Designing a minibinder for a sigma-70 region 4 protein

The binder covers a helical surface of an RNA polymerase sigma-70 region 4 domain-containing protein from Bacillota, where hydrophobic patches lie among polar and charged side chains. Nothing here is measured: the structures and all changes in binding are a model's predictions.

Target: MKKNWSNTVLVAYVLLPKIVKELNFGIESRVKSSFQSKHLKIGVSNEQLISEIIALTDEKRKIVNLRYLINESLNKMKDKSREILADRMFHKLTFEEISKARNIAMRTTFRRLENAEAEFAKNLSSLGYDESALQKDFANDKYISSIYKRLQNDKYFVAKNM

Starting binder, 84 residues: MSEEEEEEEEELLKAMKTRLRILLFVFKRQMRARIKMFKGSKRLKKIKKKVEKKAKKALKSGSIKAVLKAKKKILKYLTILPFF

In silico complex, binder last:
Amino acid sequence: MKKNWSNTVLVAYVLLPKIVKELNFGIESRVKSSFQSKHLKIGVSNEQLISEIIALTDEKRKIVNLRYLINESLNKMKDKSREILADRMFHKLTFEEISKARNIAMRTTFRRLENAEAEFAKNLSSLGYDESALQKDFANDKYISSIYKRLQNDKYFVAKNM
Amino acid sequence: MSEEEEEEEEELLKAMKTRLRILLFVFKRQMRARIKMFKGSKRLKKIKKKVEKKAKKALKSGSIKAVLKAKKKILKYLTILPFF
């Protein structure tokens, strides 16, 4: 598996609904608290409030857009390429499990997965999310960047911790 | 109601209206971005106009209750509806 941003967002894909839910809770909490009388009088500055709400709502918009574009990029893939990619990235099957389930040699399994990863990255890039654009939007995103960093460390990344 | 209590309520309403103006600014910014992303969606434009109208009415002649209702409406479109 390449340790790039396109693979990072593939790994993140199953988590995106949960991330949106957490961002919604954060937006709701921040907005509601800003209307409480103690916060009105104690005086979180208007500039701080604007900055915080914009940051949360912009992050949510980027995550929602990312989910949509990943889905579109997957739908453009050849059926077999999409299926083997889903086995690896979403169902977290090992190369050996995929090889056995699909009755294909291990070398062929590696090659088809590499080709599927490249096809996805090409499709996502055609929708505006090449590696540079992904890095720009998500290098400082708390959720997505943590997955990117875990990929760099090459540890038990297939383990679920949700 | 004492003169002091009326002044406190007026100051609270002023502060709440300032917060609502901030929230409306954020809402408009988000809606412009979403409308652009969805190529000028007629549905999103209608929602933006409707919510703006409700918020502006609350800012102009609204009570604390009207401001809180407008806040709730904006928050709904920022968080609960999955389309955003």

Each design mutates the baseline, the best binder so far, initially this one.

Q: Binder Ala33 touches target Arg61, and binder Leu78's backbone hydrogen-bonds to target Lys60. Is predicted binding diminished with leucine in place of Ala33 and tryptophan in place of Leu78?

A: Yes, diminished. Trp78 adds contacts with target Ile27, Ile53 and Thr57, but Leu33 loses Arg61, and binder Arg29 loses its salt bridge to target Asp58. Added bulk may shift the binder's first helix; neither mutation can be blamed alone.

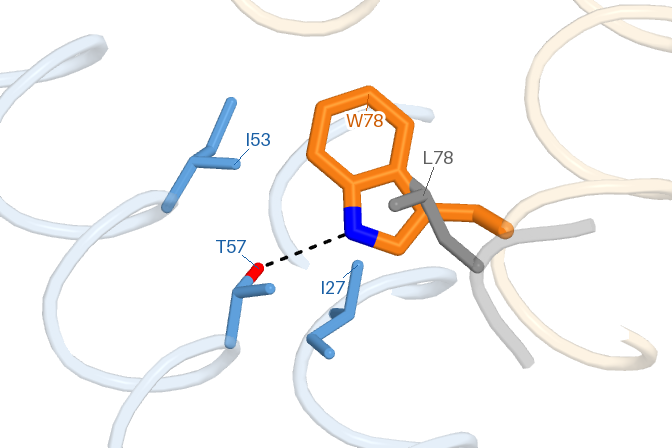
Tryptophan (orange) in place of Leu78 (gray), with target Ile27, Ile53 and Thr57 (blue). Dashes in these pictures mark polar contacts in a single prediction; a bond that most other predictions lack is treated as absent in the text.

Q: Binder Arg19 lies against target Ser34, Phe35, Leu40 and Leu49, hydrogen-bonding to Asn46 and the backbones of Ser34 and Val44. Could you say whether histidine in place of Arg19 is predicted to be favourable?

A: No, highly unfavourable. The model cannot place this binder reliably. Histidine probably lacks the reach and hydrogen-bond donors for that network.

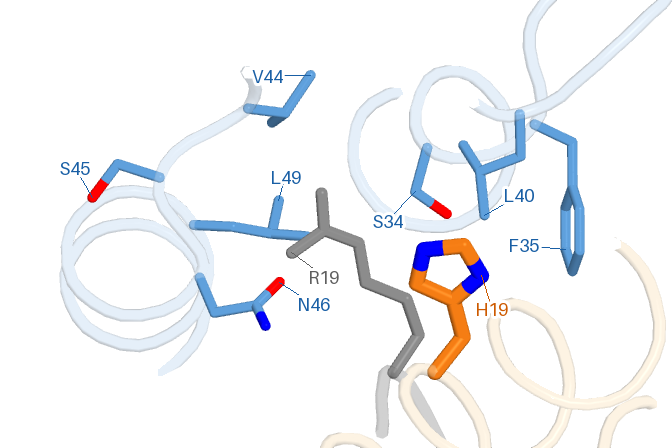
Histidine in place of Arg19, with target Ser34, Phe35, Val44 and Asn46.

Q: Binder Lys71, on the third helix, rests against target Val31 and Phe35. True or false: serine in place of Lys71 loosens modelled binding.

A: True. Ser71 keeps Phe35 but loses Val31, suggesting that lysine's length helps cover this patch.

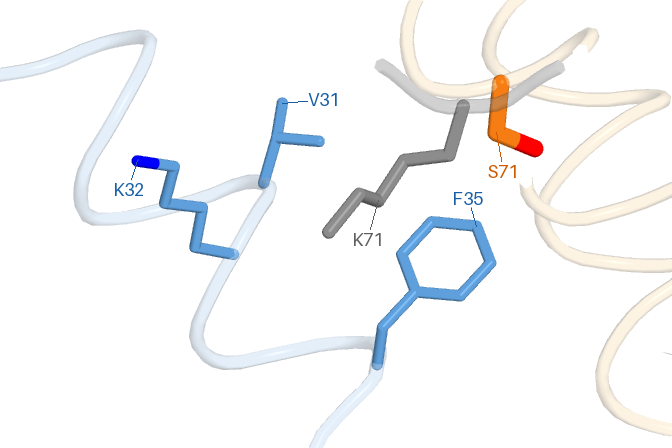
Serine in place of Lys71, with target Val31, Lys32 and Phe35.

Q: Binder Leu75 nestles among target Ile27, Glu28, Val31 and Lys32; Phe84, in the binder's tail, has no lasting contact. With proline in place of Leu75 and tyrosine in place of Phe84, would the design be expected to outcompete the baseline?

A: No, it would plausibly lose badly. No dependable complex emerges. Proline may disrupt the third helix, though its effect is not isolated.

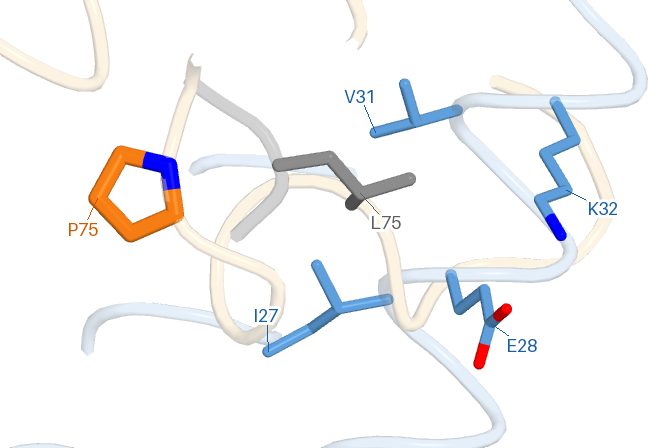
Proline in place of Leu75, overlaid on the baseline, with target Ile27, Glu28, Val31 and Lys32.

Q: Is computed binding diminished with leucine in place of Lys71, the binder's contact with target Val31 and Phe35?

A: Yes, greatly, and the binder's placement becomes uncertain. Hydrophobicity alone seems insufficient; leucine lacks lysine's reach and charge.

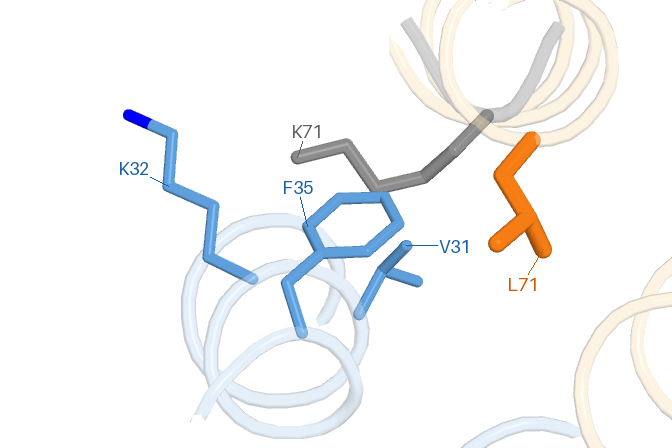
Leucine in place of Lys71, with target Val31, Lys32 and Phe35.

Q: Binder Arg19 holds the network around target Ser34 and Asn46, while binder Val26 touches target Ile53. Are glycine in place of Arg19 and alanine in place of Val26 predicted to be favourable?

A: No, very unfavourable. No trustworthy binding arrangement appears. Both mutations strip away interface side chains, and glycine may also destabilise the helix.

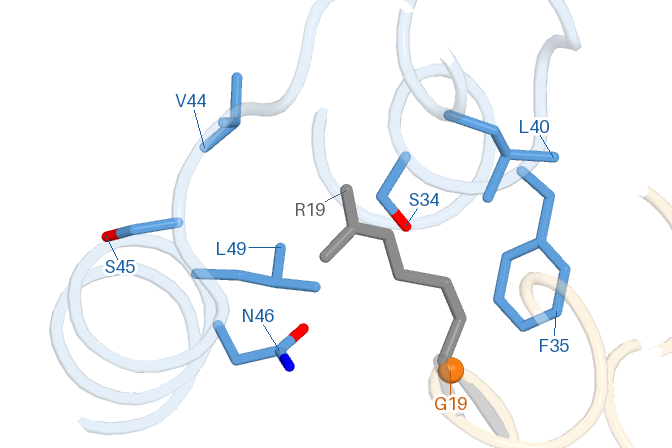
Glycine in place of Arg19, overlaid on the baseline, with target Ser34, Phe35, Leu40 and Asn46.

Q: Binder Leu78 bonds to target Lys60 through its backbone. True or false: histidine in place of Leu78 loosens predicted binding.

A: True, by a wide margin, leaving no reliable complex. Histidine could make the same backbone bond, so the contacts do not explain this.

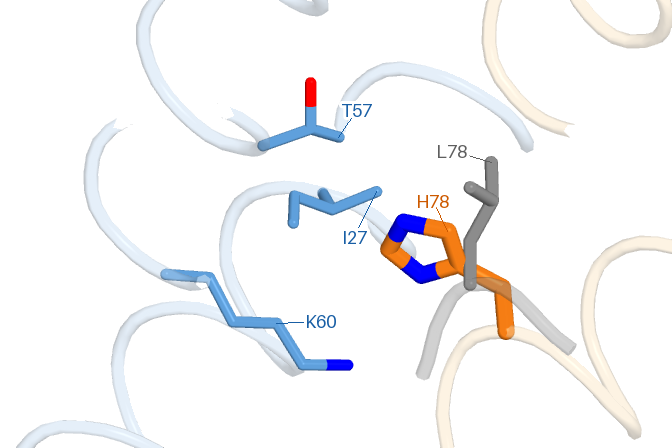
Histidine in place of Leu78, with target Ile27, Thr57 and Lys60.

Q: With arginine in place of Lys71, where the binder meets target Val31 and Phe35, would the design be expected to outcompete the baseline?

A: Plausibly not; they look evenly matched, so lysine stays. Arg71 keeps both contacts. Given serine and leucine, the position appears to prefer a long, positive side chain.

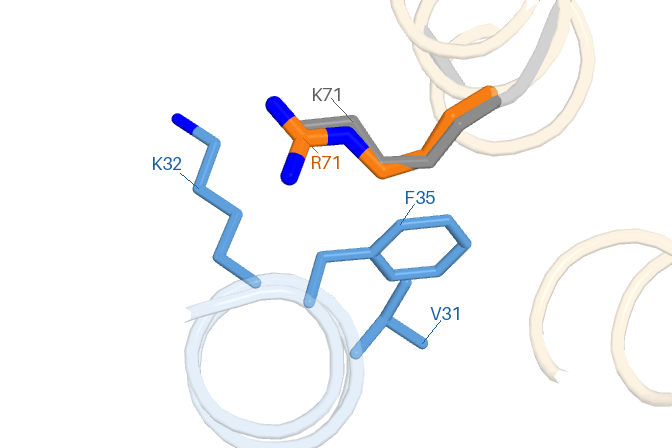
Arginine in place of Lys71, with target Val31, Lys32 and Phe35.

Q: Binder Arg19 bonds to target Ser34, Val44 and Asn46; binder Arg29 touches target Ile54 and pairs with Asp58, near Arg61. Is modelled binding diminished with leucine in place of Arg19 and aspartate in place of Arg29?

A: Yes, severely, with no convincing placement. Leucine's side chain cannot hydrogen-bond, and aspartate may repel Asp58; either could be responsible.

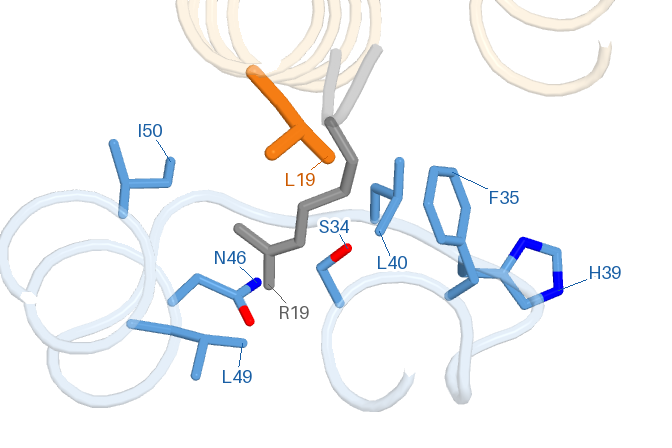
Leucine in place of Arg19, with target Ser34, Phe35, Leu40 and Asn46.

Q: Binder Thr79 touches target Asn24 and Ile27, and its backbone bonds to Asn24 and Lys60. Is serine in place of Thr79 predicted to be favourable?

A: It is neutral and is not kept. Ser79 loses the Lys60 bond but retains the rest, so threonine's methyl group seems dispensable.

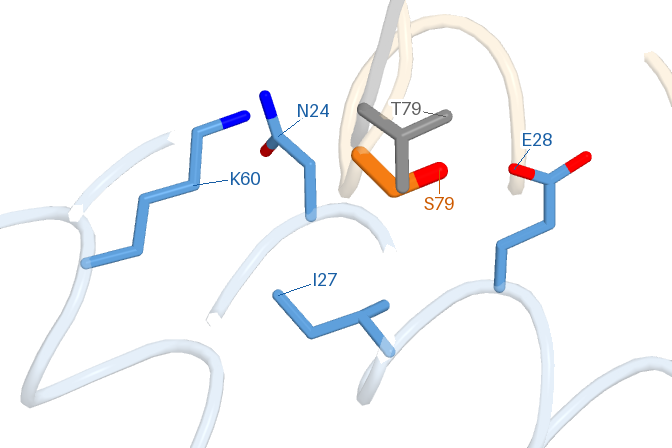
Serine in place of Thr79, with target Asn24, Ile27 and Lys60.

Q: Binder Ile22 contacts target Asn46, Leu49 and Ile50; binder Thr79 meets Asn24, Ile27 and Lys60. True or false: glutamine in place of Ile22 with leucine in place of Thr79 loosens computed binding.

A: False; it tightens, and this design becomes the baseline. Gln22 touches only Ile50, while Leu79 keeps threonine's contacts and adds target Glu28. Leucine may fill the site better, but the credit cannot be divided between the mutations.

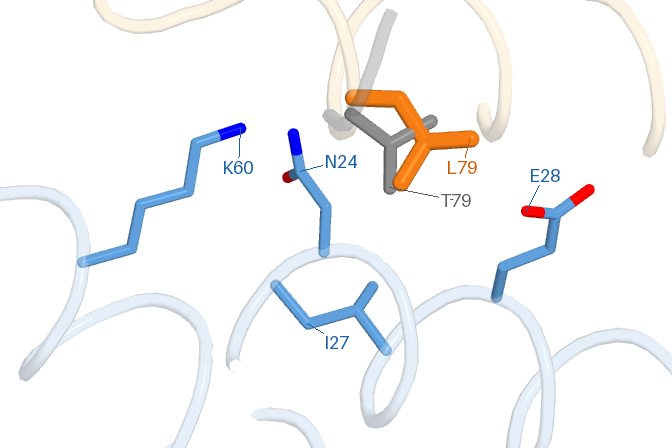
Leucine in place of Thr79, with target Asn24, Ile27, Glu28 and Lys60.

Q: Binder Gln30 hydrogen-bonds to target Thr57, Asp58 and Arg61; binder Leu81 has no persistent contact. With lysine in place of Gln30 and aspartate in place of Leu81, would the design be expected to outcompete the baseline?

A: No, it would plausibly fall far behind. Its position on the target is unresolved. Lysine cannot accept hydrogen bonds as glutamine does and may repel Arg61, though Asp81 could contribute.

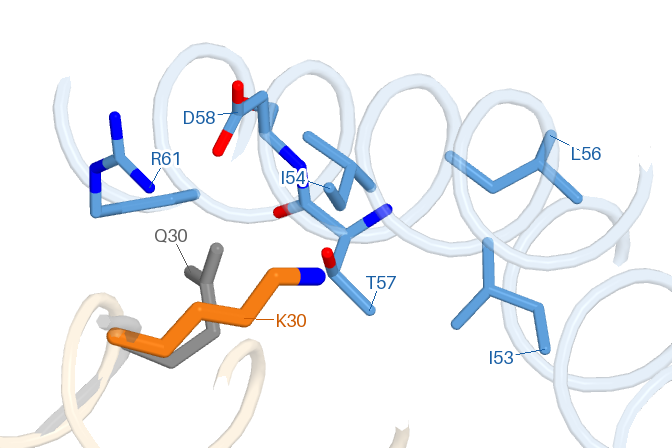
Lysine in place of Gln30, overlaid on the baseline, with target Thr57, Asp58 and Arg61.

Q: Binder Leu68 only grazes target Phe35. Is predicted binding diminished with lysine in place of Leu68?

A: No, it is about the same, and the baseline stands. Lys68 makes no regular target contact, so the position is probably peripheral.

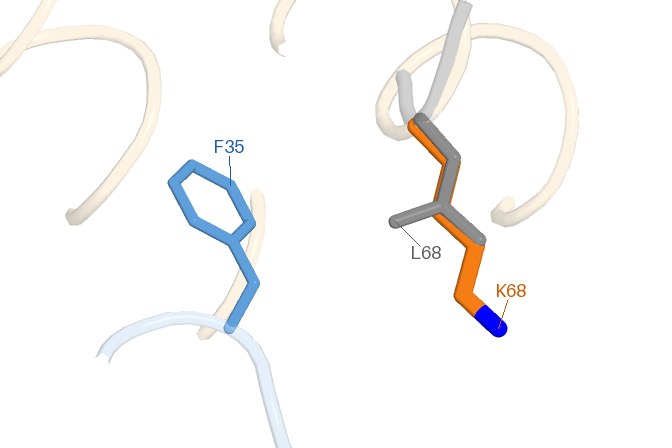
Lysine in place of Leu68, with target Phe35.

Q: Binder Met37 touches target Asn65. Could you say whether phenylalanine in place of Met37 is predicted to be favourable?

A: Yes, favourable, and it joins the baseline. Phe37 keeps Asn65 and also reaches target Tyr68 and Leu69. Its ring probably buries more of this aromatic and hydrophobic patch.

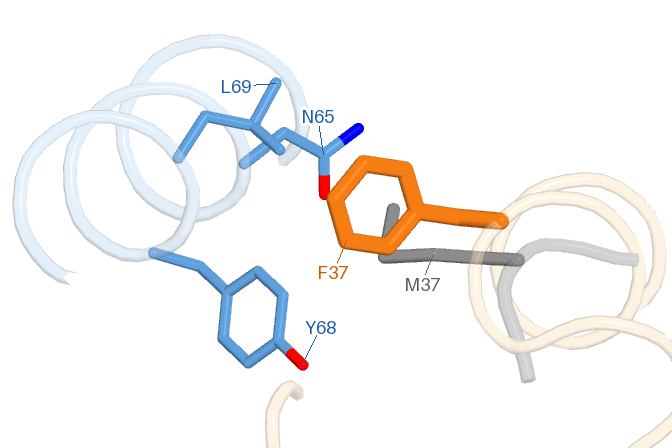
Phenylalanine in place of Met37, with target Asn65, Tyr68 and Leu69.

Q: Binder Met16 brushes target Phe35 and Leu40. True or false: leucine in place of Met16 loosens modelled binding.

A: False; binding is roughly equal, so methionine stays. Leu16 sits more firmly against both residues, apparently to little effect.

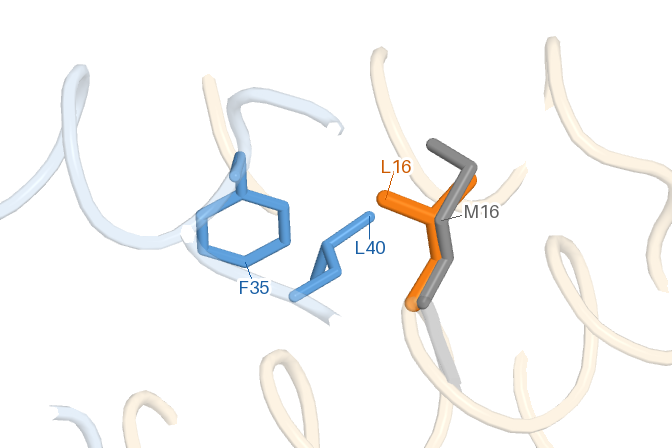
Leucine in place of Met16, with target Phe35 and Leu40.

The best design has glutamine in place of Ile22, phenylalanine in place of Met37 and leucine in place of Thr79. It is predicted to bind far better than the starting binder, with a confidently modelled interface.

Final binder: MSEEEEEEEEELLKAMKTRLRQLLFVFKRQMRARIKFFKGSKRLKKIKKKVEKKAKKALKSGSIKAVLKAKKKILKYLLILPFF

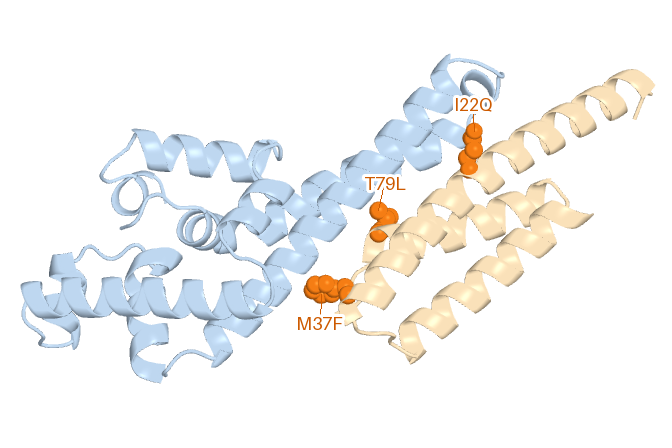
The final complex, target pale blue and binder pale orange, with mutated side chains as orange spheres.

The predictions favour a binder with arginine at 19 for the network around target Ser34 and Asn46, a long, positive side chain at 71 over target Val31 and Phe35, and an aromatic ring at 37 against target Tyr68 and Leu69. On evidence from paired mutations, they also favour adopting binder Gln22 and Leu79 together, and keeping Val26 and Leu75 for hydrophobic contact and Arg29 and Gln30 for polar bonds around target Asp58. They argue against replacing binder Arg19, shortening Lys71 or putting histidine at 78 and, less certainly, against proline in the third helix or added bulk at 33 and 78.